The target is an AsnC-family transcriptional regulator from Paracoccaceae; its sequence, possibly a single domain, is: MNCVFVQFRCIPGTTYDVAAAIYDREVVSELYSTSGEYDLIAKVYIPEGEDVGHYLTENLFDVPGISRTLTTMTFKAF
The starting binder is a nanobody, numbered sequentially along the chain shown: QVQLVESGGGSVQAGGSLRLSCAASGYLSDDYVLGWFRQAPGKEREGVAALRTSRGRTYYADSVKGRFTVSLDNAKNTVYLQMNSLKPEDTALYYCAARELLIYSDTDRELKYYWGQGTQVTVSA

Structure prediction before any mutation:
Amino acid sequence: MNCVFVQFRCIPGTTYDVAAAIYDREVVSELYSTSGEYDLIAKVYIPEGEDVGHYLTENLFDVPGISRTLTTMTFKAF
Amino acid sequence: QVQLVESGGGSVQAGGSLRLSCAASGYLSDDYVLGWFRQAPGKEREGVAALRTSRGRTYYADSVKGRFTVSLDNAKNTVYLQMNSLKPEDTALYYCAARELLIYSDTDRELKYYWGQGTQVTVSA
């Protein structure tokens, strides 16, 4: 089972709208608002055979209001 | 470099309609998010409507669903916002915005927005 974590920074004032749009794409398993440099963090399972960058761009990164992304790859679940 | 020029703003009575236009010029890839944000005095900027140029996928804020329609004329590189059943709460400065989509990018990415100068929409009771 292969997942990544994606953090989103949003244009000020747009965070809740961005979160709703991301959630409605039905591809994130968990989505939280966060403190610090980023506004949201998502846990995303990448389907077998999909390229991570392509999958995230096609399903998440076209949501208007996102201004920065940080994708954290994972190696092992404990 | 992308330049965006809005037009079509103005004053209208509640229940009326306006159509905003945003002409895009400069270099455009075939995969952009193009759309509209607005900001009322004393309020934060909010997304209104957008479309993805390569996919036809659209986004609408809940407050405008069923009343506003975003569309693209590829031949003129122009995005439109048809605003119907306007309410005083729609009064704001409306900005056209564009953002590229780059598939092969780094894991840490700034997503640059190009902005128009804005066009005022005023809806009176």
């Amino acid at each position: 089972m292969n997942c990544v974590f994606v953090q989103f920074r949003c244009i000020p004032g747009t965070t809740y709208d961005v979160a709703a749009a991301i959630y409605d794409r039905e591809v994130v398993s968990e989505l939280y608002s966060t403190s610090g440099e980023y506004d949201l963090i998502a846990k995303v399972y990448i389907p077998e055979g999909e390229d991570v960058g392509h999958y995230l761009t096609e399903n998440l990164f076209d949501v208007p209001g996102i201004s920065r992304t940080l994708t954290t790859m994972t190696f092992k679940a404990f | 470099q992308v330049q965006l020029v809005e037009s079509g703003g103005g004053s209208v009575q509640a229940g009326g309609s306006l159509r905003l236009s945003c002409a895009a010029s400069g270099y455009l890839s075939d995969d952009y998010v193009l759309g509209w944000f607005r900001q009322a005095p004393g309020k934060e900027r909010e997304g209104v409507a957008a479309l993805r140029t390569s996919r036809g996928r659209t986004y609408y804020a809940d407050s405008v669903k069923g009343r506003f329609t975003v569309s693209l004329d590829n031949a003129k590189n122009t995005v439109y916002l048809q605003m119907n059943s306007l309410k005083p709460e729609d009064t704001a400065l409306y900005y056209c915005a564009a953002r590229e989509l780059l598939i092969y990018s780094d894991t840490d990415r700034e997503l640059k927005y190009y902005w128009g100068q804005g066009t005022q929409v005023t809806v009176s009771a």
All structures and binding changes below are outputs of a computational model, not experimental observations.

The first mutant, R57V/Y59I/L111I/Y113K, underperforms the starting design in silico by a wide margin. In the starting design, R57 in CDR2 forms a salt bridge with target D62, and its side chain H-bonds to the backbone of E58. Its neighbor Y59 packs on target A21 and P64. In CDR3, L111 packs on I66 and S67, and Y113 on I11, G65 and I66. The model offers no reliable pose for the mutant, so its new contacts cannot be read. Losing the charge of R57 and the aromatic ring of Y113 may both hurt, but the four substitutions are not separated. The starting design remains the running best.

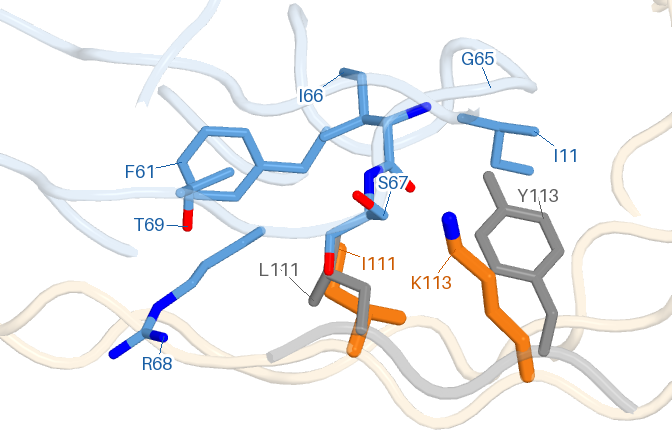
Close-up of Y113K and L111I, the mutant laid onto the earlier design's pose: old side chains gray, new ones orange, target residues including I11, G65, I66 and S67 blue. Only one of the repeated predictions is pictured each time, with dashes for its possible hydrogen bonds; the text counts only contacts that most of the models share.

The next mutant, V33Y/R52F/Y59R/D108E, also has far weaker predicted binding than the running best. R52 in CDR2 bridges to target E58 and D62; F52 packs on T57, E58 and D62 without any charge. R59 gains a salt bridge with D62 and H-bonds to N59 and the backbone of E58, but it sits beside like-charged R25 and gives up A21 and P64. In CDR1, Y33 packs on D62 as V33 did, and in CDR3, E108 keeps D108's salt bridge with R68. A likely weakness is the neutral side chain at 52, facing two acids. The running best is unchanged.

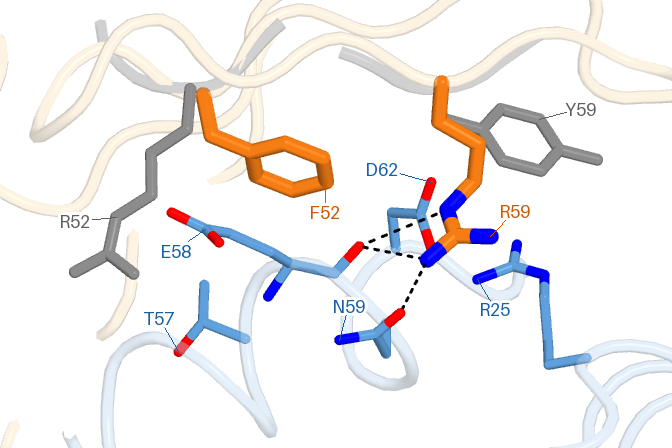
Close-up of Y59R and R52F, the old binder laid onto the new pose, with target R25, T57, E58, N59 and D62.

R52W/R55V/Y59T/Y113G underperforms the running best in silico, again by a large margin. Three of its substitutions are in CDR2, where R52 and R55 both form salt bridges with target E58 and Y59 packs on A21 and P64; the fourth removes the whole side chain of Y113 in CDR3. No trustworthy pose emerges. The mutant trades two positive charges near an acid for uncharged side chains, which probably contributes, though no single substitution can be blamed. It is not carried forward.

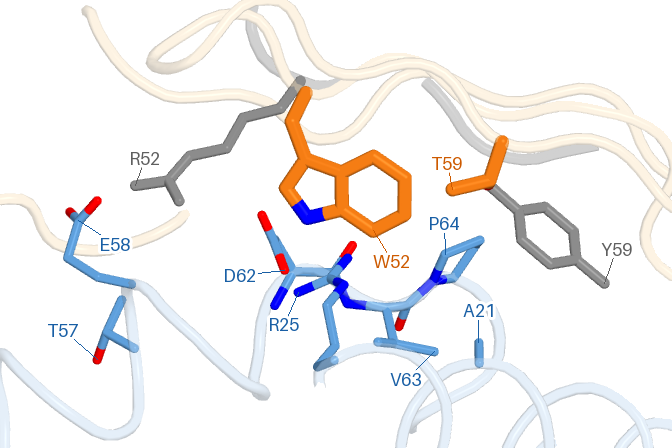
Close-up of R52W and Y59T, the mutant laid onto the earlier design's pose, with target A21, R25, T57, E58, D62, V63 and P64.

With R57Q/D108S, predicted binding is weaker than the running best. Q57 only grazes target R25 and D62, and S108 makes only slight contact with Y38, R68, T69 and L70, where D108 had a salt bridge with R68. Y59 gains H-bonds to R25 and D62 but no longer packs on A21. The simplest inference is that these gains do not repay two lost charge pairs. The running best stays.

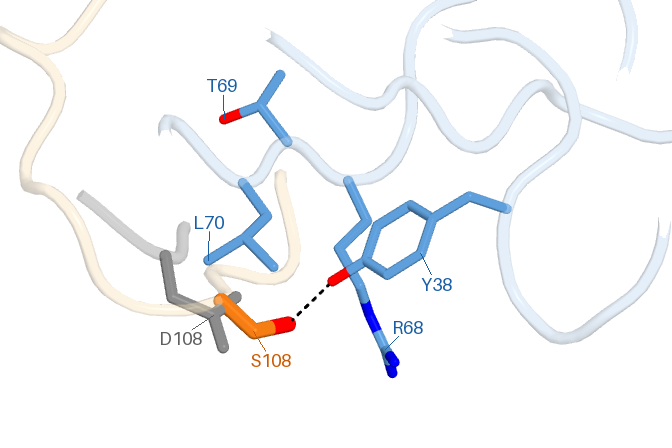
Close-up of D108S, with target Y38, R68, T69 and L70.

Y59E/L102I/D108Q/L111F performs about level with the running best in silico, so it is not adopted. E59 forms a salt bridge with target R25 and still packs on P64, though not on A21. Q108 keeps its packing on L70 but loses the salt bridge with R68. F111 reaches F61 as well as I66 and S67, and position 102 in CDR3 hardly meets T57 either way. The new charge pair at 59 may offset the one lost at 108.

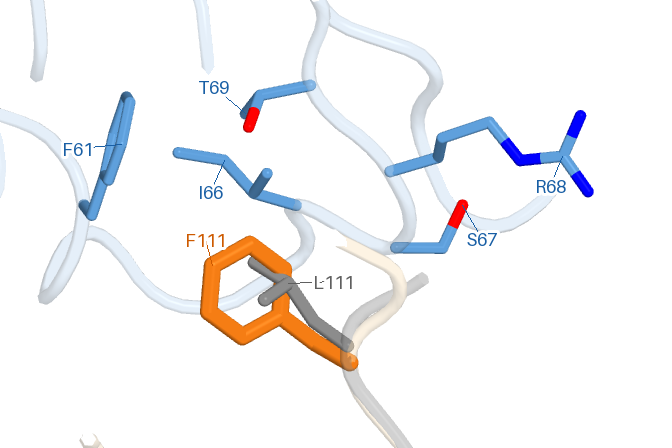
Close-up of L111F, with target F61, I66, S67, R68 and T69.

The mutant R57E/R99H/L101N/R109N has far weaker predicted binding than the running best. Three of these positions are in CDR3: the R99 side chain H-bonds to the backbone of target F61, V63 and I66, L101 packs on T57, F61 and D62, and R109 pairs backbone to backbone with T69. The model cannot place the mutant with confidence. E57 puts a negative charge where R57 had bridged to D62, a plausible source of repulsion, but the other changes may matter as much. The running best holds.

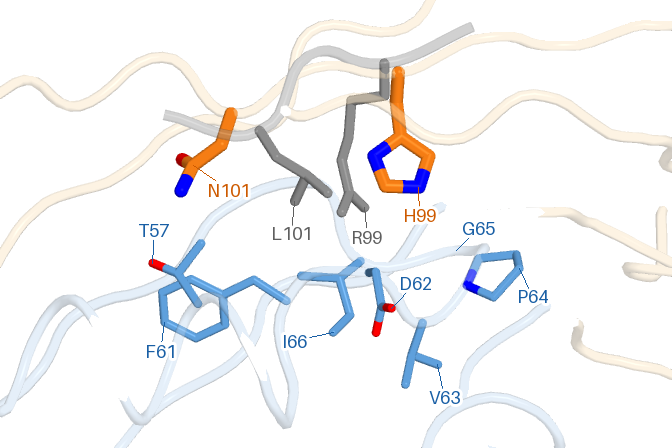
Close-up of R99H and L101N, with target T57, F61, D62, V63, P64, G65 and I66.

R99K/D108Q/R109F/L111T, all in CDR3, underperforms the running best in silico by a wide margin. K99 keeps its H-bonds to the backbone of target F61 and V63 but not I66, and Q108 has only faint contact with R68 and T69. F109 gains packing on G53 and F61 while keeping the backbone pairing with T69. T111 still pairs with S67 but loses I66, perhaps because it is smaller and more polar than leucine. The design is set aside.

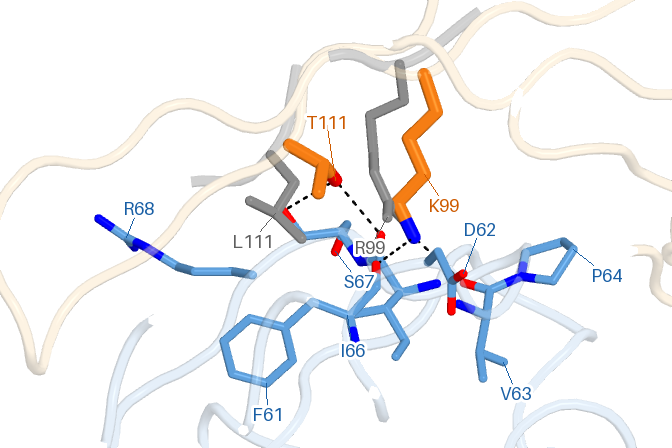
Close-up of R99K and L111T, with target F61, D62, V63, P64, I66, S67 and R68.

L101I/L111M outperforms the running best in silico and replaces it. M111 adds target F61 to the packing on I66 and S67 and keeps the backbone pairing with S67. I101 now packs on D62 alone, R99 loses its H-bond to the backbone of I66, and E110 loses salt bridges with R9 and R68. The longer, flexible methionine may suit this nonpolar patch, but with so many contacts lost, the list does not fully explain the gain.

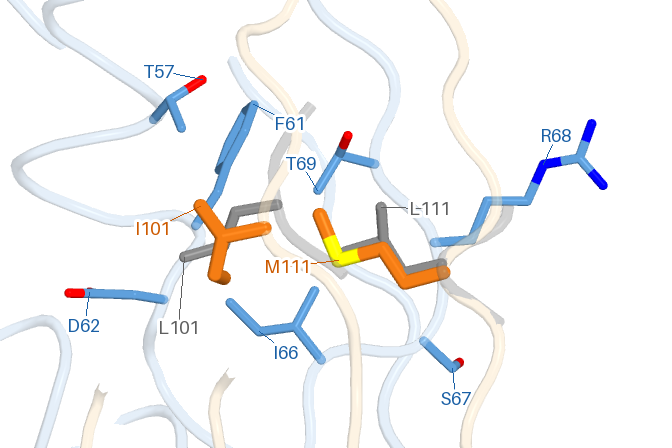
Close-up of L111M and L101I, with target T57, F61, D62, I66, S67, R68 and T69.

Y59D/R99P/I101F/E110F has far weaker predicted binding than the new running best. No dependable pose is available. Before substitution, Y59 packs on target A21 and P64, R99 H-bonds to the backbone of F61 and V63, I101 packs on D62, and E110 touches S67 and R68 only lightly. Proline at 99 has no side chain able to H-bond, a probable cost, but the four effects remain entangled. The running best is retained.

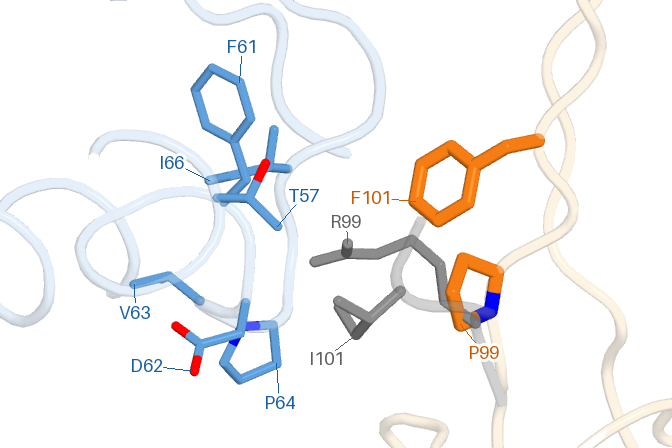
Close-up of I101F and R99P, the mutant laid onto the earlier design's pose, with target T57, F61, D62, V63, P64 and I66.

For Y32V/R55N/R99Q/R109H, predicted binding is stronger, and this mutant becomes the running best. Position 32 in CDR1 has no lasting target contact before or after. N55 gives up the salt bridge with target E58, and Q99 H-bonds to the backbone of F61 but not V63. H109 packs on F61, keeps its backbone pairing with T69 and adds a backbone H-bond to R68. R52, itself unchanged, gains H-bonds to the backbone of T57 and E58. An aromatic histidine beside F61 is a reasonable partial explanation, not an isolated one.

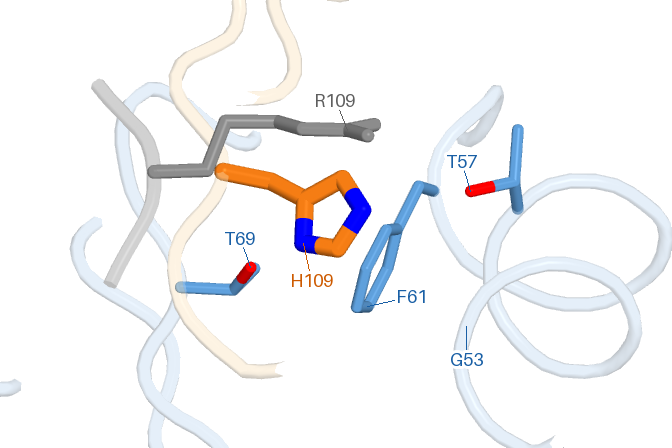
Close-up of R109H, with target G53, T57, F61 and T69.

N55R/I101L/H109R/M111L underperforms the running best in silico. R55 recovers the salt bridge with target E58, yet L101 hardly meets T57 and no longer packs on F61. R109 still packs on F61 but loses the backbone H-bond to R68, and L111 keeps I66 and S67 while losing F61, R68 and T69. Leucine's shorter reach at 111 may outweigh the recovered charge pair. The running best does not change.

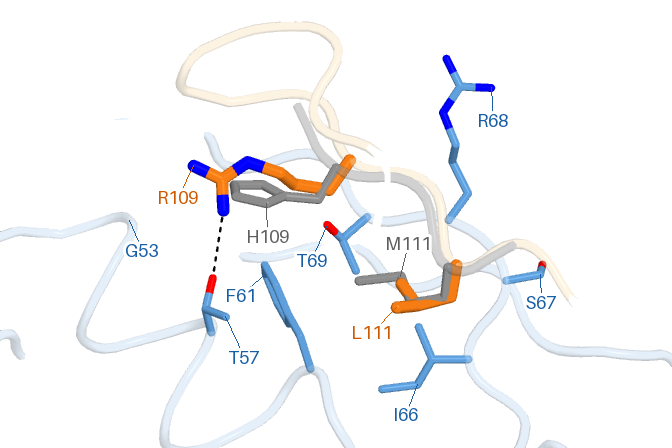
Close-up of M111L and H109R, with target G53, T57, F61, I66, S67, R68 and T69.

With R52H/I101N, predicted binding is weaker than the running best. H52 keeps an H-bond to target D62 and packs on it, but the salt bridges with E58 and D62 and the H-bonds to the backbone of T57 and E58 disappear. N101 only brushes T57 and F61, on which I101 had packed. Histidine's shorter side chain and the polar asparagine both look less suitable, and their shares cannot be divided. The mutant goes no further.

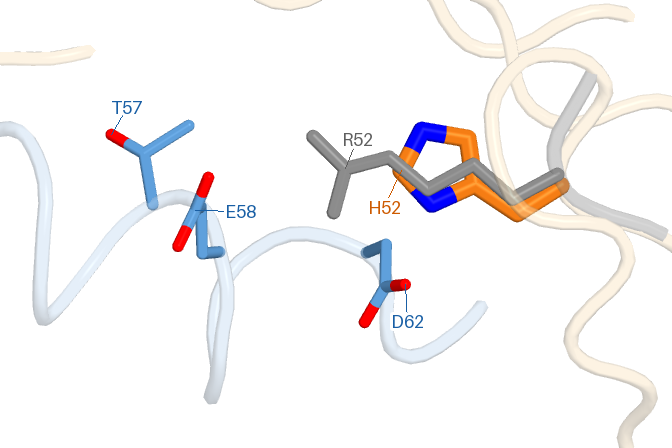
Close-up of R52H, with target T57, E58 and D62.

R52K/N55D/Y59K/T107S has much weaker predicted binding than the running best. T107 in CDR3 pairs backbone to backbone with target T71 and packs on T71 and M73, while the other three positions lie in CDR2. The mutant's pose is too uncertain to interpret. D55 would bring a negative charge near E58, a possible penalty, though the separate effects are unknown. The running best is kept.

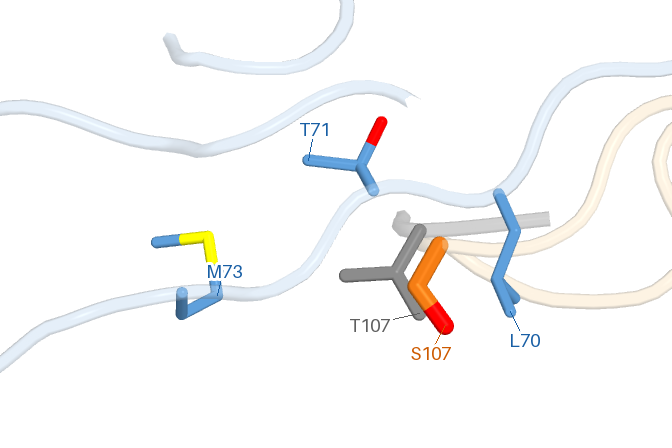
Close-up of T107S, with target L70, T71 and M73.

V33I/Q99S/I101L/M111I underperforms the running best in silico. I33 packs on target D62 just as V33 does. S99 makes no steady contact, L101 keeps T57 but loses F61, and I111 retains I66 and S67 while losing F61, R68 and T69. Serine is probably too short to replace Q99's H-bond to the backbone of F61, one likely cost among several. This design is dropped.

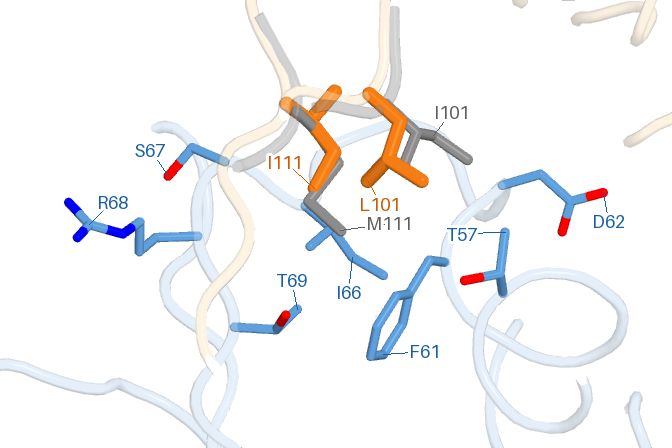
Close-up of M111I and I101L, with target T57, F61, D62, I66, S67, R68 and T69.

D30S/Q99R/D108E/H109Y falls far below the running best in predicted binding. R99 H-bonds to the backbone of target F61 and V63 and packs on D62, while E108 keeps the salt bridge with R68 and adds packing on L70. Y109 retains F61 and the T69 pairing but loses the backbone H-bond to R68. Elsewhere, I101 loses T57 and F61. Position 30 in CDR1 has no steady contact. These mixed changes do not explain so large a drop, and the running best stands.

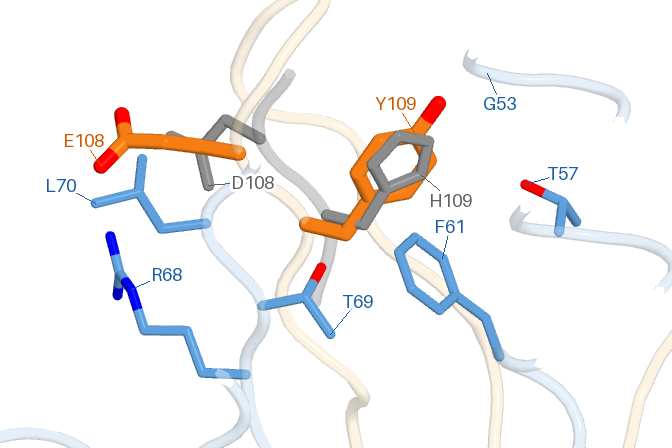
Close-up of H109Y and D108E, with target G53, T57, F61, R68, T69 and L70.

L102I/I103P/Y104L/D108E, a CDR3 mutant, outperforms the running best in silico and takes its place. Positions 102 and 103 have no steady target contact before or after. L104 just touches target R68, on which Y104 had packed, and E108 preserves the salt bridge with R68. I101 gains packing on D62, but H109 loses its backbone H-bond to R68 and T107 its packing on M73. The contacts do not account for the improvement; an effect on the loop itself is possible but not shown.

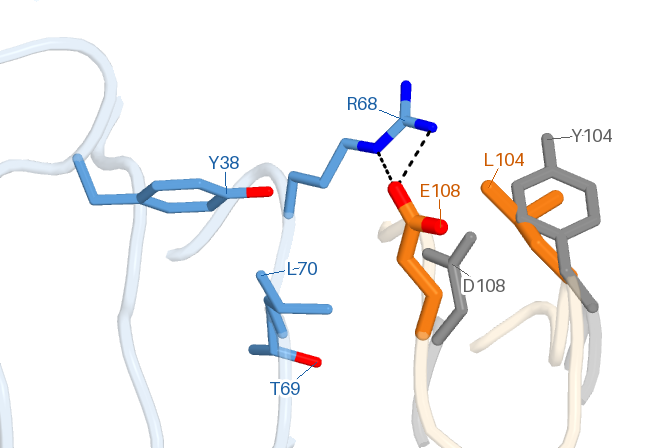
Close-up of D108E and Y104L, with target Y38, R68, T69 and L70.

S54T/Q99R/D106S/H109Y has weaker predicted binding than the running best. Neither position 54 in CDR2 nor 106 in CDR3 holds a steady target contact. R99 adds an H-bond to the backbone of target V63 and packing on D62, and Y109 packs on T57 as well as F61. Against this, R57 no longer packs on R25, nor I101 on D62. The local gains at 99 and 109 do not translate into better predicted binding, and the contacts give no clear reason. The running best is unchanged.

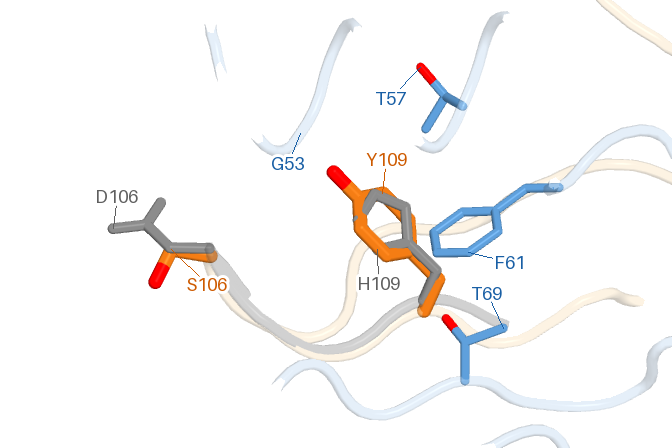
Close-up of H109Y and D106S, with target G53, T57, F61 and T69.

The overall best is therefore the L102I/I103P/Y104L/D108E mutant with the substitutions it inherited. Its predicted binding is far stronger than the starting design's, and its modelled interface is confident: QVQLVESGGGSVQAGGSLRLSCAASGYLSDDVVLGWFRQAPGKEREGVAALRTSNGRTYYADSVKGRFTVSLDNAKNTVYLQMNSLKPEDTALYYCAAQEIIPLSDTEHEMKYYWGQGTQVTVSA

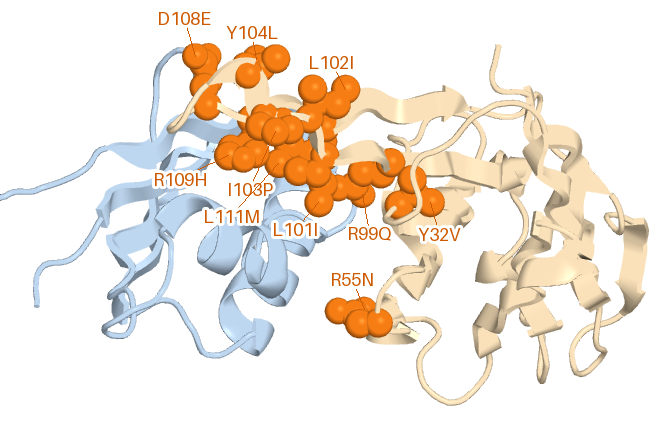
The whole final complex, target pale blue and binder pale orange, with side chains that differ from the start shown as orange spheres.

The predictions favor a binder that matches this target's charges at the edge and fills its nonpolar patches. In CDR2, arginine is favored at 52 and 57, facing target E58 and D62; every replacement tried there came in a mutant that did not improve. Tyrosine at 59 suits A21 and P64, although glutamate appeared in a mutant that held level. At 55, arginine's salt bridge with E58 seems dispensable, since asparagine is in the best design.

In CDR3, position 111 wants a long, flexible nonpolar side chain: methionine is in the best design, phenylalanine appeared in the level mutant, and isoleucine and threonine only in weaker ones. Isoleucine is favored at 101, asparagine and phenylalanine are not, and Y113 should keep its aromatic ring against I11, G65 and I66. Glutamine at 99 and histidine at 109 arrived together, so their merits are unseparated, but later mutants replacing either did worse. An acid at 108 can pair with R68, yet glutamate occurs in both weaker and stronger mutants, so its value depends on context or on its companions. The main things to avoid are neutral or negative side chains at 52 and 57, and small or polar ones at 101 and 111.